# Reshaping a nanobody against a Mycobacterium kansasii protein

The target is an antibiotic biosynthesis monooxygenase family protein from Mycobacterium kansasii. The site is a largely helical surface mixing nonpolar and charged side chains, and the binder is a 122-residue nanobody. All structures and outcomes here come from comparing computed models, and none is measured.

Target sequence: MATLHIEHQISDIDTWLQAFSTFAPARKQAGVSETHVWQPDDDPHYVVIHLRFPTASAVSDFRTFLREHVWSTPEASPALVGTPTALVLNEVGHDSTT

Starting binder: QVQLQESGGGSVQAGGSLTLSCAASGYIDKNAAMGWFRQAPGKENEGVAAIVSFFNYKTYADSVKGRFTISRDNAKDTVYLRMNSLKPEDTAIYYCASGRSIVLSPRYYDYWGQGTQVTVSS

Predicted structure:
């Protein structure tokens, strides 16, 4: 299991959410099992995304798809501002709290 | 240098089926999008379908969803467009193209075939 962490500035959250929903089929094709989207509580023009994948290769392929076909295409990413940070995360520890 | 060669065009009655093929020669970036576009007389060039092969992700124009299927044979560098339930409005010259976006816009496609005619009679 691997997680893709994405964060970047946005021009408008409603426009971003609409564009994000357009690629739900691509996330399903990649095998994404969990999708979490947040904003910092003091910055409405920023998003943080976590996507959970079954394998590191699935993360790598999806990140390539985003970089080459989505983020580089203004019509596919109308709310994107600046250059996204995209990190492949592996868990190195956890603490279960009940 | 990429070269694209379409085949499989022809005439068919409404409700019929055709399969177009696009053979690629030369180097194709594994990350490239492959697409089909069409142009009817007096109309703008419009996107029909595109595929990103390494990810097997496909997109279609609304006018062809459920009727057309794009696919790629990874071993032969060949892209297919299977067209079912053809209508007279599908009549056009169909072009294969290679580009850098899944978006169905000609501006993102750098290499183009010569086109193959599809004619659908009522």
């Amino acid at each position: 299991m691997a997680t893709l962490h994405i964060e970047h500035q946005i021009s408008d959250i409603d426009t971003w959410l609409q564009a994000f929903s357009t690629f739900a089929p691509a996330r399903k094709q990649a095998g994404v099992s969990e999708t979490h989207v947040w904003q910092p509580d003091d910055d409405p023009h920023y998003v943080v995304i976590h996507l959970r994948f079954p394998t590191a290769s699935a993360v790598s392929d999806f990140r390539t798809f985003l970089r080459e076909h989505v983020w580089s295409t203004p019509e596919a990413s109308p709310a994107l501002v600046g250059t996204p940070t995209a990190l492949v995360l592996n868990e190195v520890g956890h603490d279960s709290t009940t | 240098q990429v070269q694209l060669q379409e085949s499989g065009g022809g005439s068919v009655q409404a409700g019929g089926s055709l399969t177009l093929s696009c053979a690629a020669s030369g180097y194709i970036d594994k990350n490239a999008a492959m697409g089909w576009f069409r142009q009817a007389p007096g109309k703008e060039n419009e996107g029909v379908a595109a595929i990103v092969s390494f990810f097997n992700y496909k997109t279609y124009a609304d006018s062809v969803k459920g009727r057309f299927t794009i696919s790629r044979d990874n071993a032969k560098d060949t892209v297919y467009l299977r067209m079912n339930s053809l209508k007279p409005e599908d009549t056009a010259i169909y072009y294969c193209a290679s580009g850098r976006s899944i978006v169905l816009s000609p501006r993102y496609y750098d290499y183009w075939g010569q086109g193959t005619q599809v004619t659908v009679s009522s």

Numbering runs sequentially along each chain, without an antibody scheme. Initially, the binder's CDR1 loop meets target E68 and H69, CDR2 covers the patch around target F65, and CDR3 reaches target T73 and E75. Each step makes replacements in the parent sequence, the best binder so far.

## V103L

V103 in CDR3 rests against target T73. What happens to binding when the binder carries V103L?

Predicted binding deteriorates, so valine stays. The variant has no reliable placement, perhaps because the longer leucine fits poorly beside the target loop.

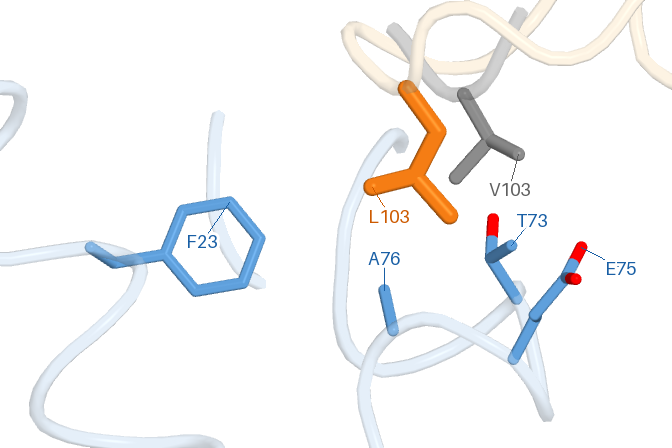
V103L near target T73 and E75, with the old side chain gray, the new one orange and target residues blue. In every panel, a dashed line is a polar contact in that particular model; the text counts only contacts that most of the models share.

## N56T+Y57L+R100K+Y108T

In CDR2, N56 grazes target Q29 and Y57 lies against target P25, A26 and F65. In CDR3, the R100 backbone hydrogen-bonds to target H69, while Y108 contacts target T73 and E75. How does N56T+Y57L+R100K+Y108T affect binding strength?

Modelled strength decreases, and the set is dropped. No dependable pose emerges. Losing two aromatic rings may cost packing, but no replacement is tested alone.

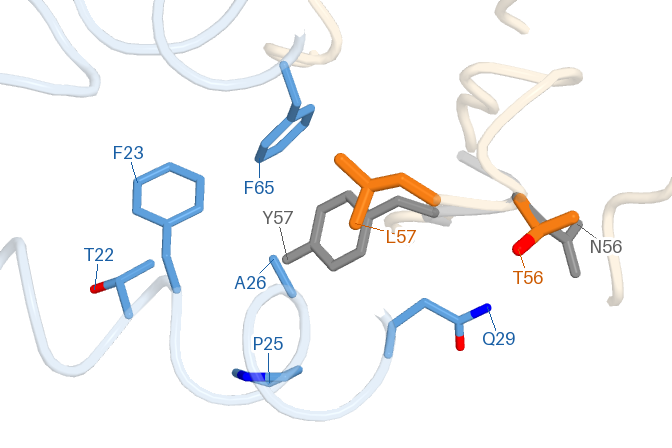
Y57L and N56T, superimposed on the parent pose, near target P25, A26, Q29 and F65.

## S105H

S105 in CDR3 only brushes target E75. Does S105H strengthen the binder's hold?

No, predicted binding stays roughly where it was, and serine remains. Histidine makes no lasting contact, suggesting that this position contributes little.

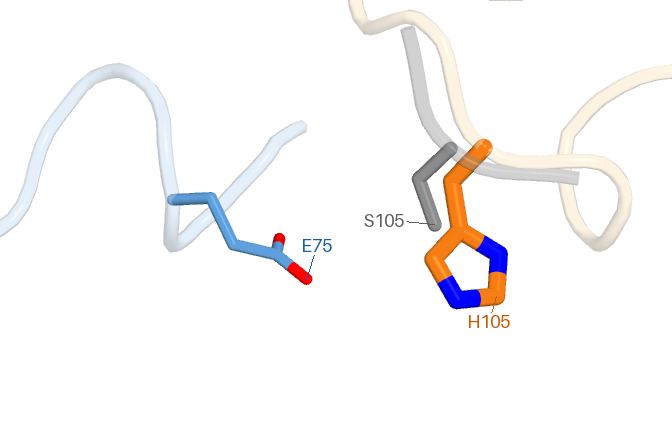
S105H beside target E75.

## A33R

A33 in CDR1 lightly touches target H69. Gain, loss or no change from A33R?

A predicted loss, so alanine stays. The binder's position becomes uncertain, possibly because a long, charged arginine needs more room than alanine's methyl group occupies.

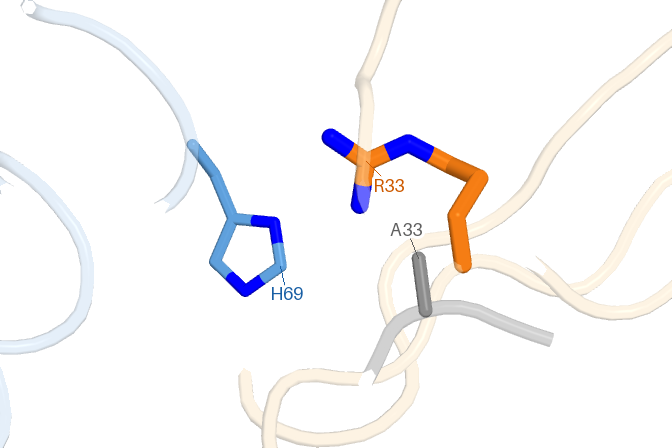
A33R beside target H69.

## S101F

S101 in CDR3 hydrogen-bonds to target T73. What happens to binding with S101F?

Binding is expected to deteriorate, and serine is kept. No clear pose appears. Phenylalanine lacks serine's hydroxyl and adds bulk, either of which could hurt.

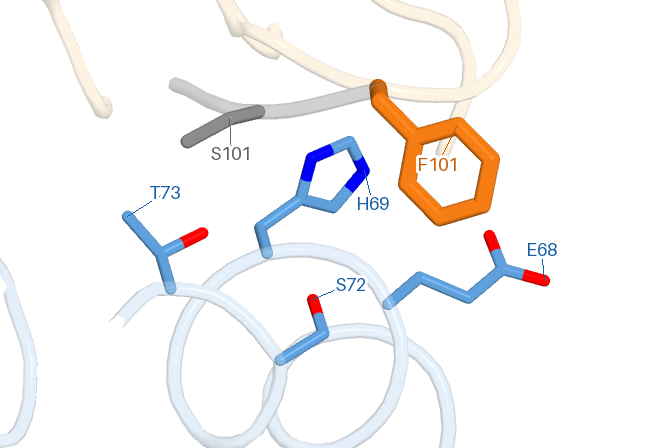
S101F near target H69, S72 and T73.

## R107H

R107 in CDR3 forms a salt bridge with target E75. What is the impact of R107H on binding strength?

Predicted strength increases, and R107H enters the parent sequence. Histidine only skims target E75, so the salt bridge appears dispensable, though the contacts do not explain the gain.

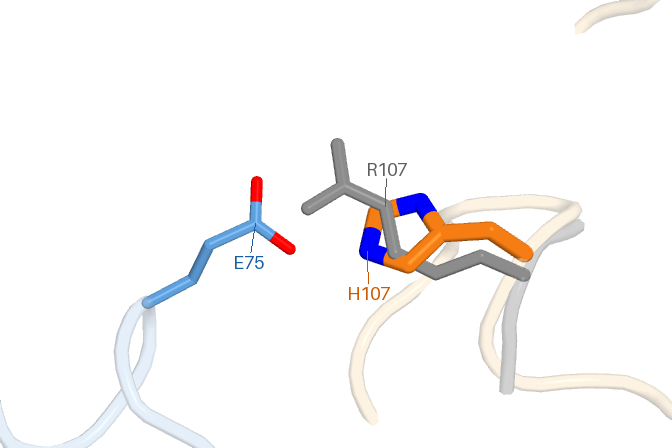
R107H beside target E75.

## F54Y+N56H+Y57M+H107Y

In CDR2, F54 contacts target D61, T64 and F65, and Y57 contacts target P25, A26 and F65. Binder N56 and H107 graze target Q29 and E75, respectively. Does F54Y+N56H+Y57M+H107Y tighten the hold?

No, computed binding gets far weaker, and the parent sequence stands. The variant finds no settled position. Trading a rigid ring for flexible methionine may contribute, but the four effects cannot be separated.

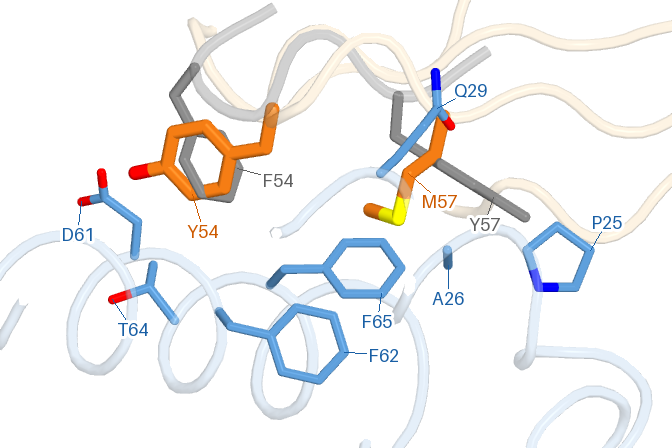
Y57M and F54Y near target P25, A26, D61, T64 and F65.

## K30L+F55Y+Y57F+R100K

K30 in CDR1 has no stable contact. F55 in CDR2 nestles against target A26, A30, F62 and F65, with a backbone hydrogen bond to target Q29. Binder Y57 meets target P25, A26 and F65, while binder R100 grazes target E68 and H69. Gain, loss or no change from K30L+F55Y+Y57F+R100K?

A predicted gain, and all four are carried forward. The pose shifts, and binder F57 now contacts target F23, F65, H69, V70 and A76. Shedding the hydroxyl may let this ring settle among mostly nonpolar neighbours, although no single replacement can be credited. Binder L30 reaches target D61, while binder Y55 keeps the packing without the backbone bond and K100 remains peripheral.

Unchanged residues move too. Binder N31 gains a hydrogen bond to the target D61 backbone and contact with target F65, and binder F54 leaves its former partners for target Q29.

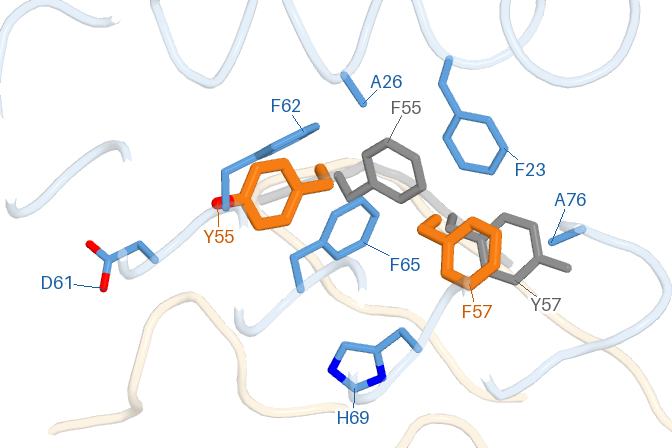
F55Y and Y57F, with the two binders superimposed, near target F23, A26, F62, F65 and H69.

## L30R+F54M+Y55N+S101I

Binder L30 touches target D61, and binder F54 touches target Q29. Binder Y55 covers target A26, A30, F62 and F65, while binder S101 skims target E68 and H69. What happens to binding with L30R+F54M+Y55N+S101I?

Predicted binding deteriorates sharply, and the set is discarded. No trustworthy pose remains, plausibly because two aromatic rings disappear from CDR2 together.

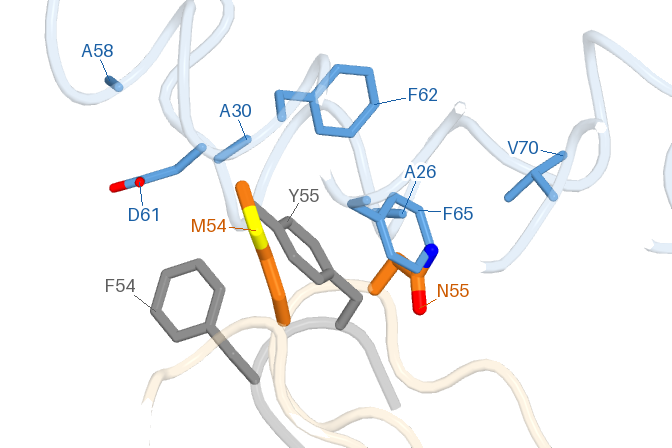
Y55N and F54M, superimposed on the parent pose, near target A26, A30, F62 and F65.

## F54I

F54 in CDR2 leans on target Q29. How does F54I affect binding strength?

Modelled strength decreases greatly, so phenylalanine stays. Isoleucine leaves the placement unresolved, suggesting that hydrophobicity alone cannot substitute for a flat ring.

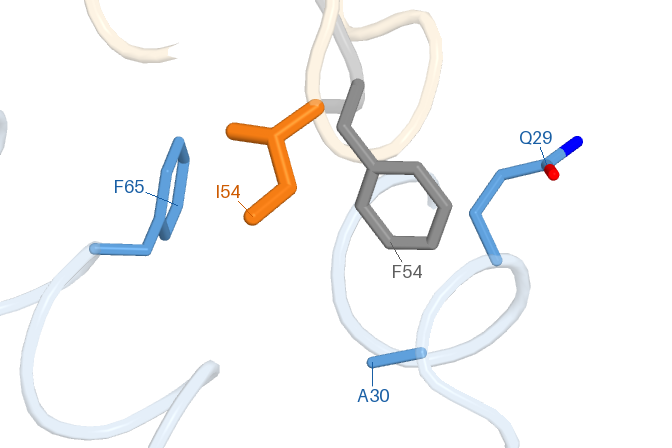
F54I near target Q29, A30 and F65.

## F54S

The same binder ring still lies against target Q29. Does F54S strengthen the hold?

No, predicted binding gets much weaker, and F54 remains. Small, polar serine also gives no reliable pose. Together with isoleucine, it hints that the ring matters more than its modest contact implies.

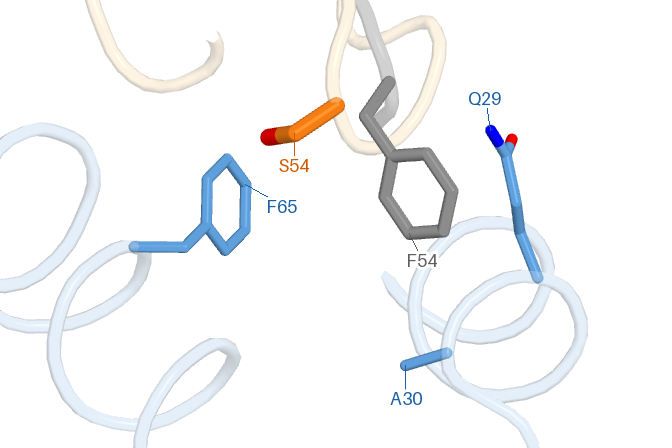
F54S near target Q29, A30 and F65.

## N31T

N31 in CDR1 hydrogen-bonds to the target D61 backbone, rests on target T64 and F65, and makes a backbone hydrogen bond to target H69. Gain, loss or no change from N31T?

A large predicted loss, so asparagine is retained. The complex becomes poorly defined. Threonine is also polar, but its shorter, branched side chain probably cannot reproduce the amide's bonding geometry.

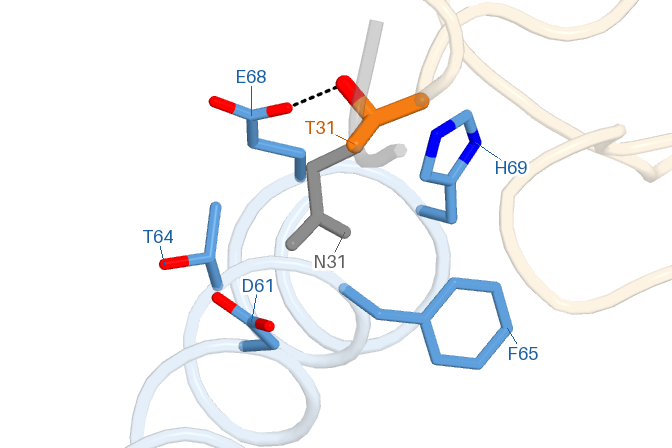
N31T near target D61, T64, F65 and H69.

## Y108K

Y108 in CDR3 now has no persistent target contact. What happens to binding with Y108K?

Binding is predicted to improve, and Y108K joins the parent sequence. Lysine makes no steady contact either. Binder Y55 loses touch with target A30, and binder framework residue K65 loses a salt bridge to target E75. These contacts leave the gain unexplained.

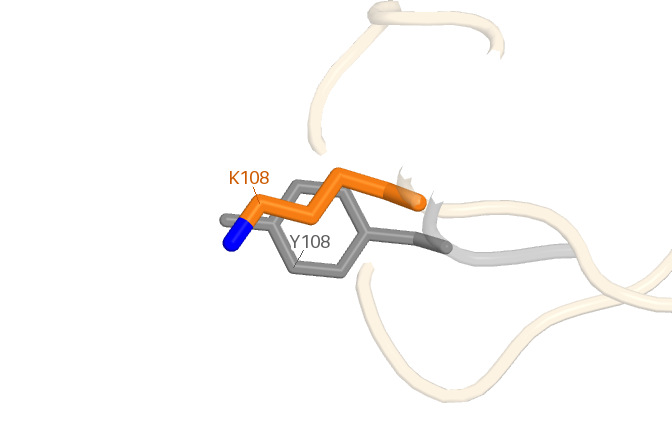
Y108K, with no target residue close enough to draw.

## A33N

A33 in CDR1 sits just within reach of target H69. What is the impact of A33N on binding strength?

Computed strength decreases steeply, and alanine stays. No convincing pose forms. Since asparagine is neutral, crowding would explain both this result and arginine's better than charge would.

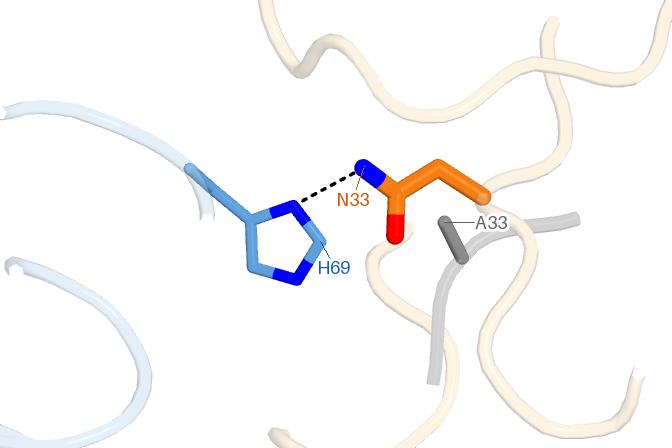
A33N beside target H69.

## Y55R

Y55 in CDR2 presses against target A26, F62 and F65. Does Y55R strengthen the hold?

No, modelled binding gets far weaker, and tyrosine is kept. The binder cannot be placed with confidence, probably because arginine removes ring packing and brings charge into a nonpolar patch.

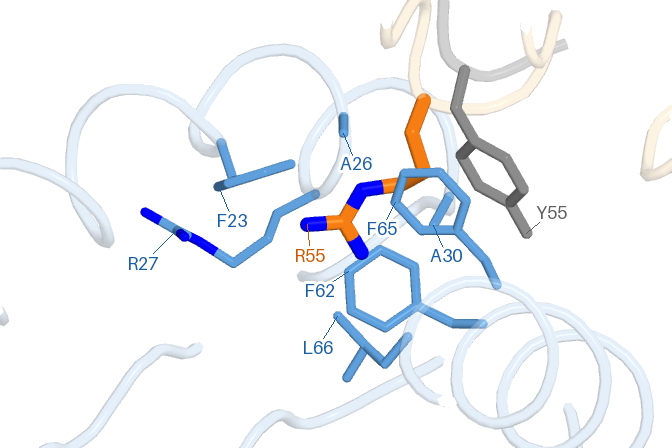
Y55R, superimposed on the parent pose, near target A26, F62 and F65.

## L30F+F54E+Y55S+I102Y

Binder L30, F54 and Y55 meet target D61, Q29 and the patch around F62, respectively. I102 in CDR3 holds target H69 through packing and a backbone hydrogen bond. Gain, loss or no change from L30F+F54E+Y55S+I102Y?

A large predicted loss, leaving the parent sequence unchanged. The pose is indeterminate. Removing both CDR2 rings could suffice to explain this, so little can be inferred about the other replacements.

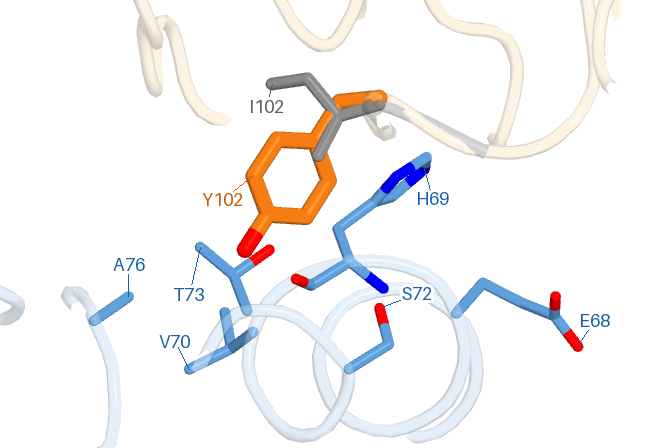
I102Y, superimposed on the parent pose, near target H69, V70 and T73.

## A33Q

Binder A33 still makes only glancing contact with target H69. What happens to binding with A33Q?

Predicted binding deteriorates severely, and alanine remains. Like arginine and asparagine, glutamine yields no dependable pose. Space seems limited here, although all three are also more polar than alanine.

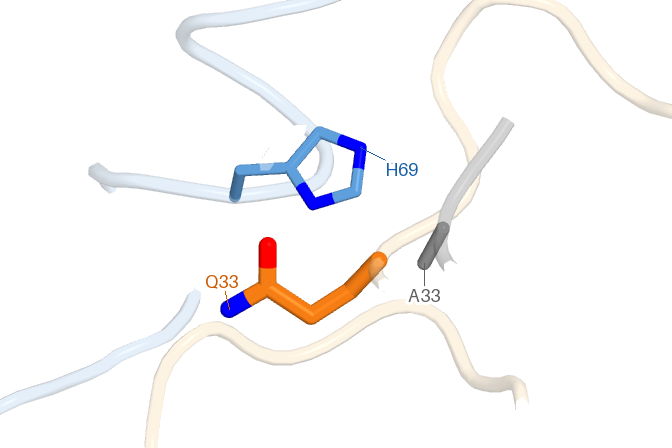
A33Q beside target H69.

## L30R+A32G+Y55F+F57Y

In CDR1, L30 touches target D61 and A32 has no regular partner. Binder Y55 covers target A26, F62 and F65, while binder F57 meets target F23, F65, H69, V70 and A76. How does L30R+A32G+Y55F+F57Y affect binding strength?

Predicted strength decreases greatly, and the set is dropped. No firm placement emerges. Restoring the original CDR2 rings may disfavor the shifted pose, but arginine's charge or glycine's flexibility could also be responsible.

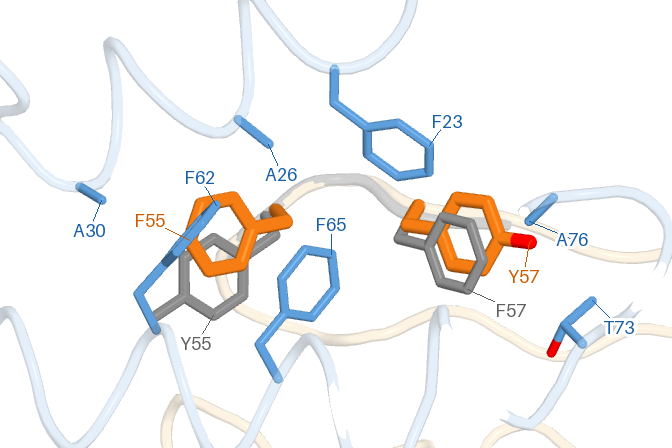
F57Y and Y55F, superimposed on the parent pose, near target F23, A26, F62, F65 and A76.

## What this target asks of a binder

The best design carries K30L+F55Y+Y57F+R100K+R107H+Y108K. It is predicted to bind far better than the start, with moderate confidence in its modelled interface.

Final binder: QVQLQESGGGSVQAGGSLTLSCAASGYIDLNAAMGWFRQAPGKENEGVAAIVSFYNFKTYADSVKGRFTISRDNAKDTVYLRMNSLKPEDTAIYYCASGKSIVLSPHKYDYWGQGTQVTVSS

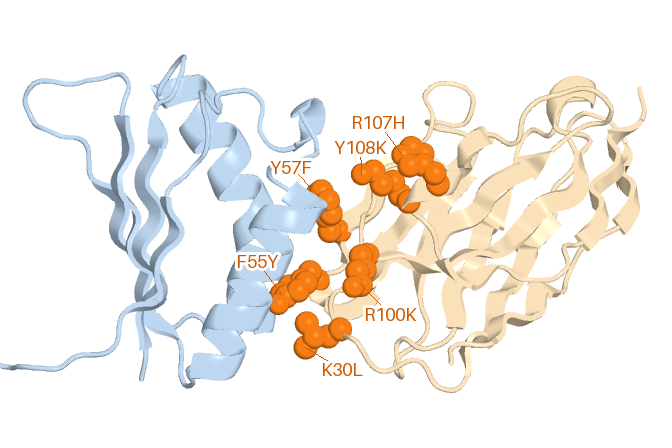
The final complex, with the target pale blue, the binder pale orange and side chains that differ from the start as orange spheres.

The predictions favor an aromatic CDR2. Binder Y55 and F57, supported by V52, cover the nonpolar surface around target F65, while binder F54 lays its ring against target Q29. In CDR1, they favor the hydrogen-bonding amide of N31 and a small alanine at position 33, with L30 against target D61. In CDR3, I102 supplies packing and a backbone bond to target H69.

The models also prefer binder H107 and K108, for unclear reasons, and do not appear to need a salt bridge to target E75. They argue against removing the CDR2 rings, putting charge at binder position 55, shortening binder N31 to threonine, or placing larger polar side chains at binder position 33.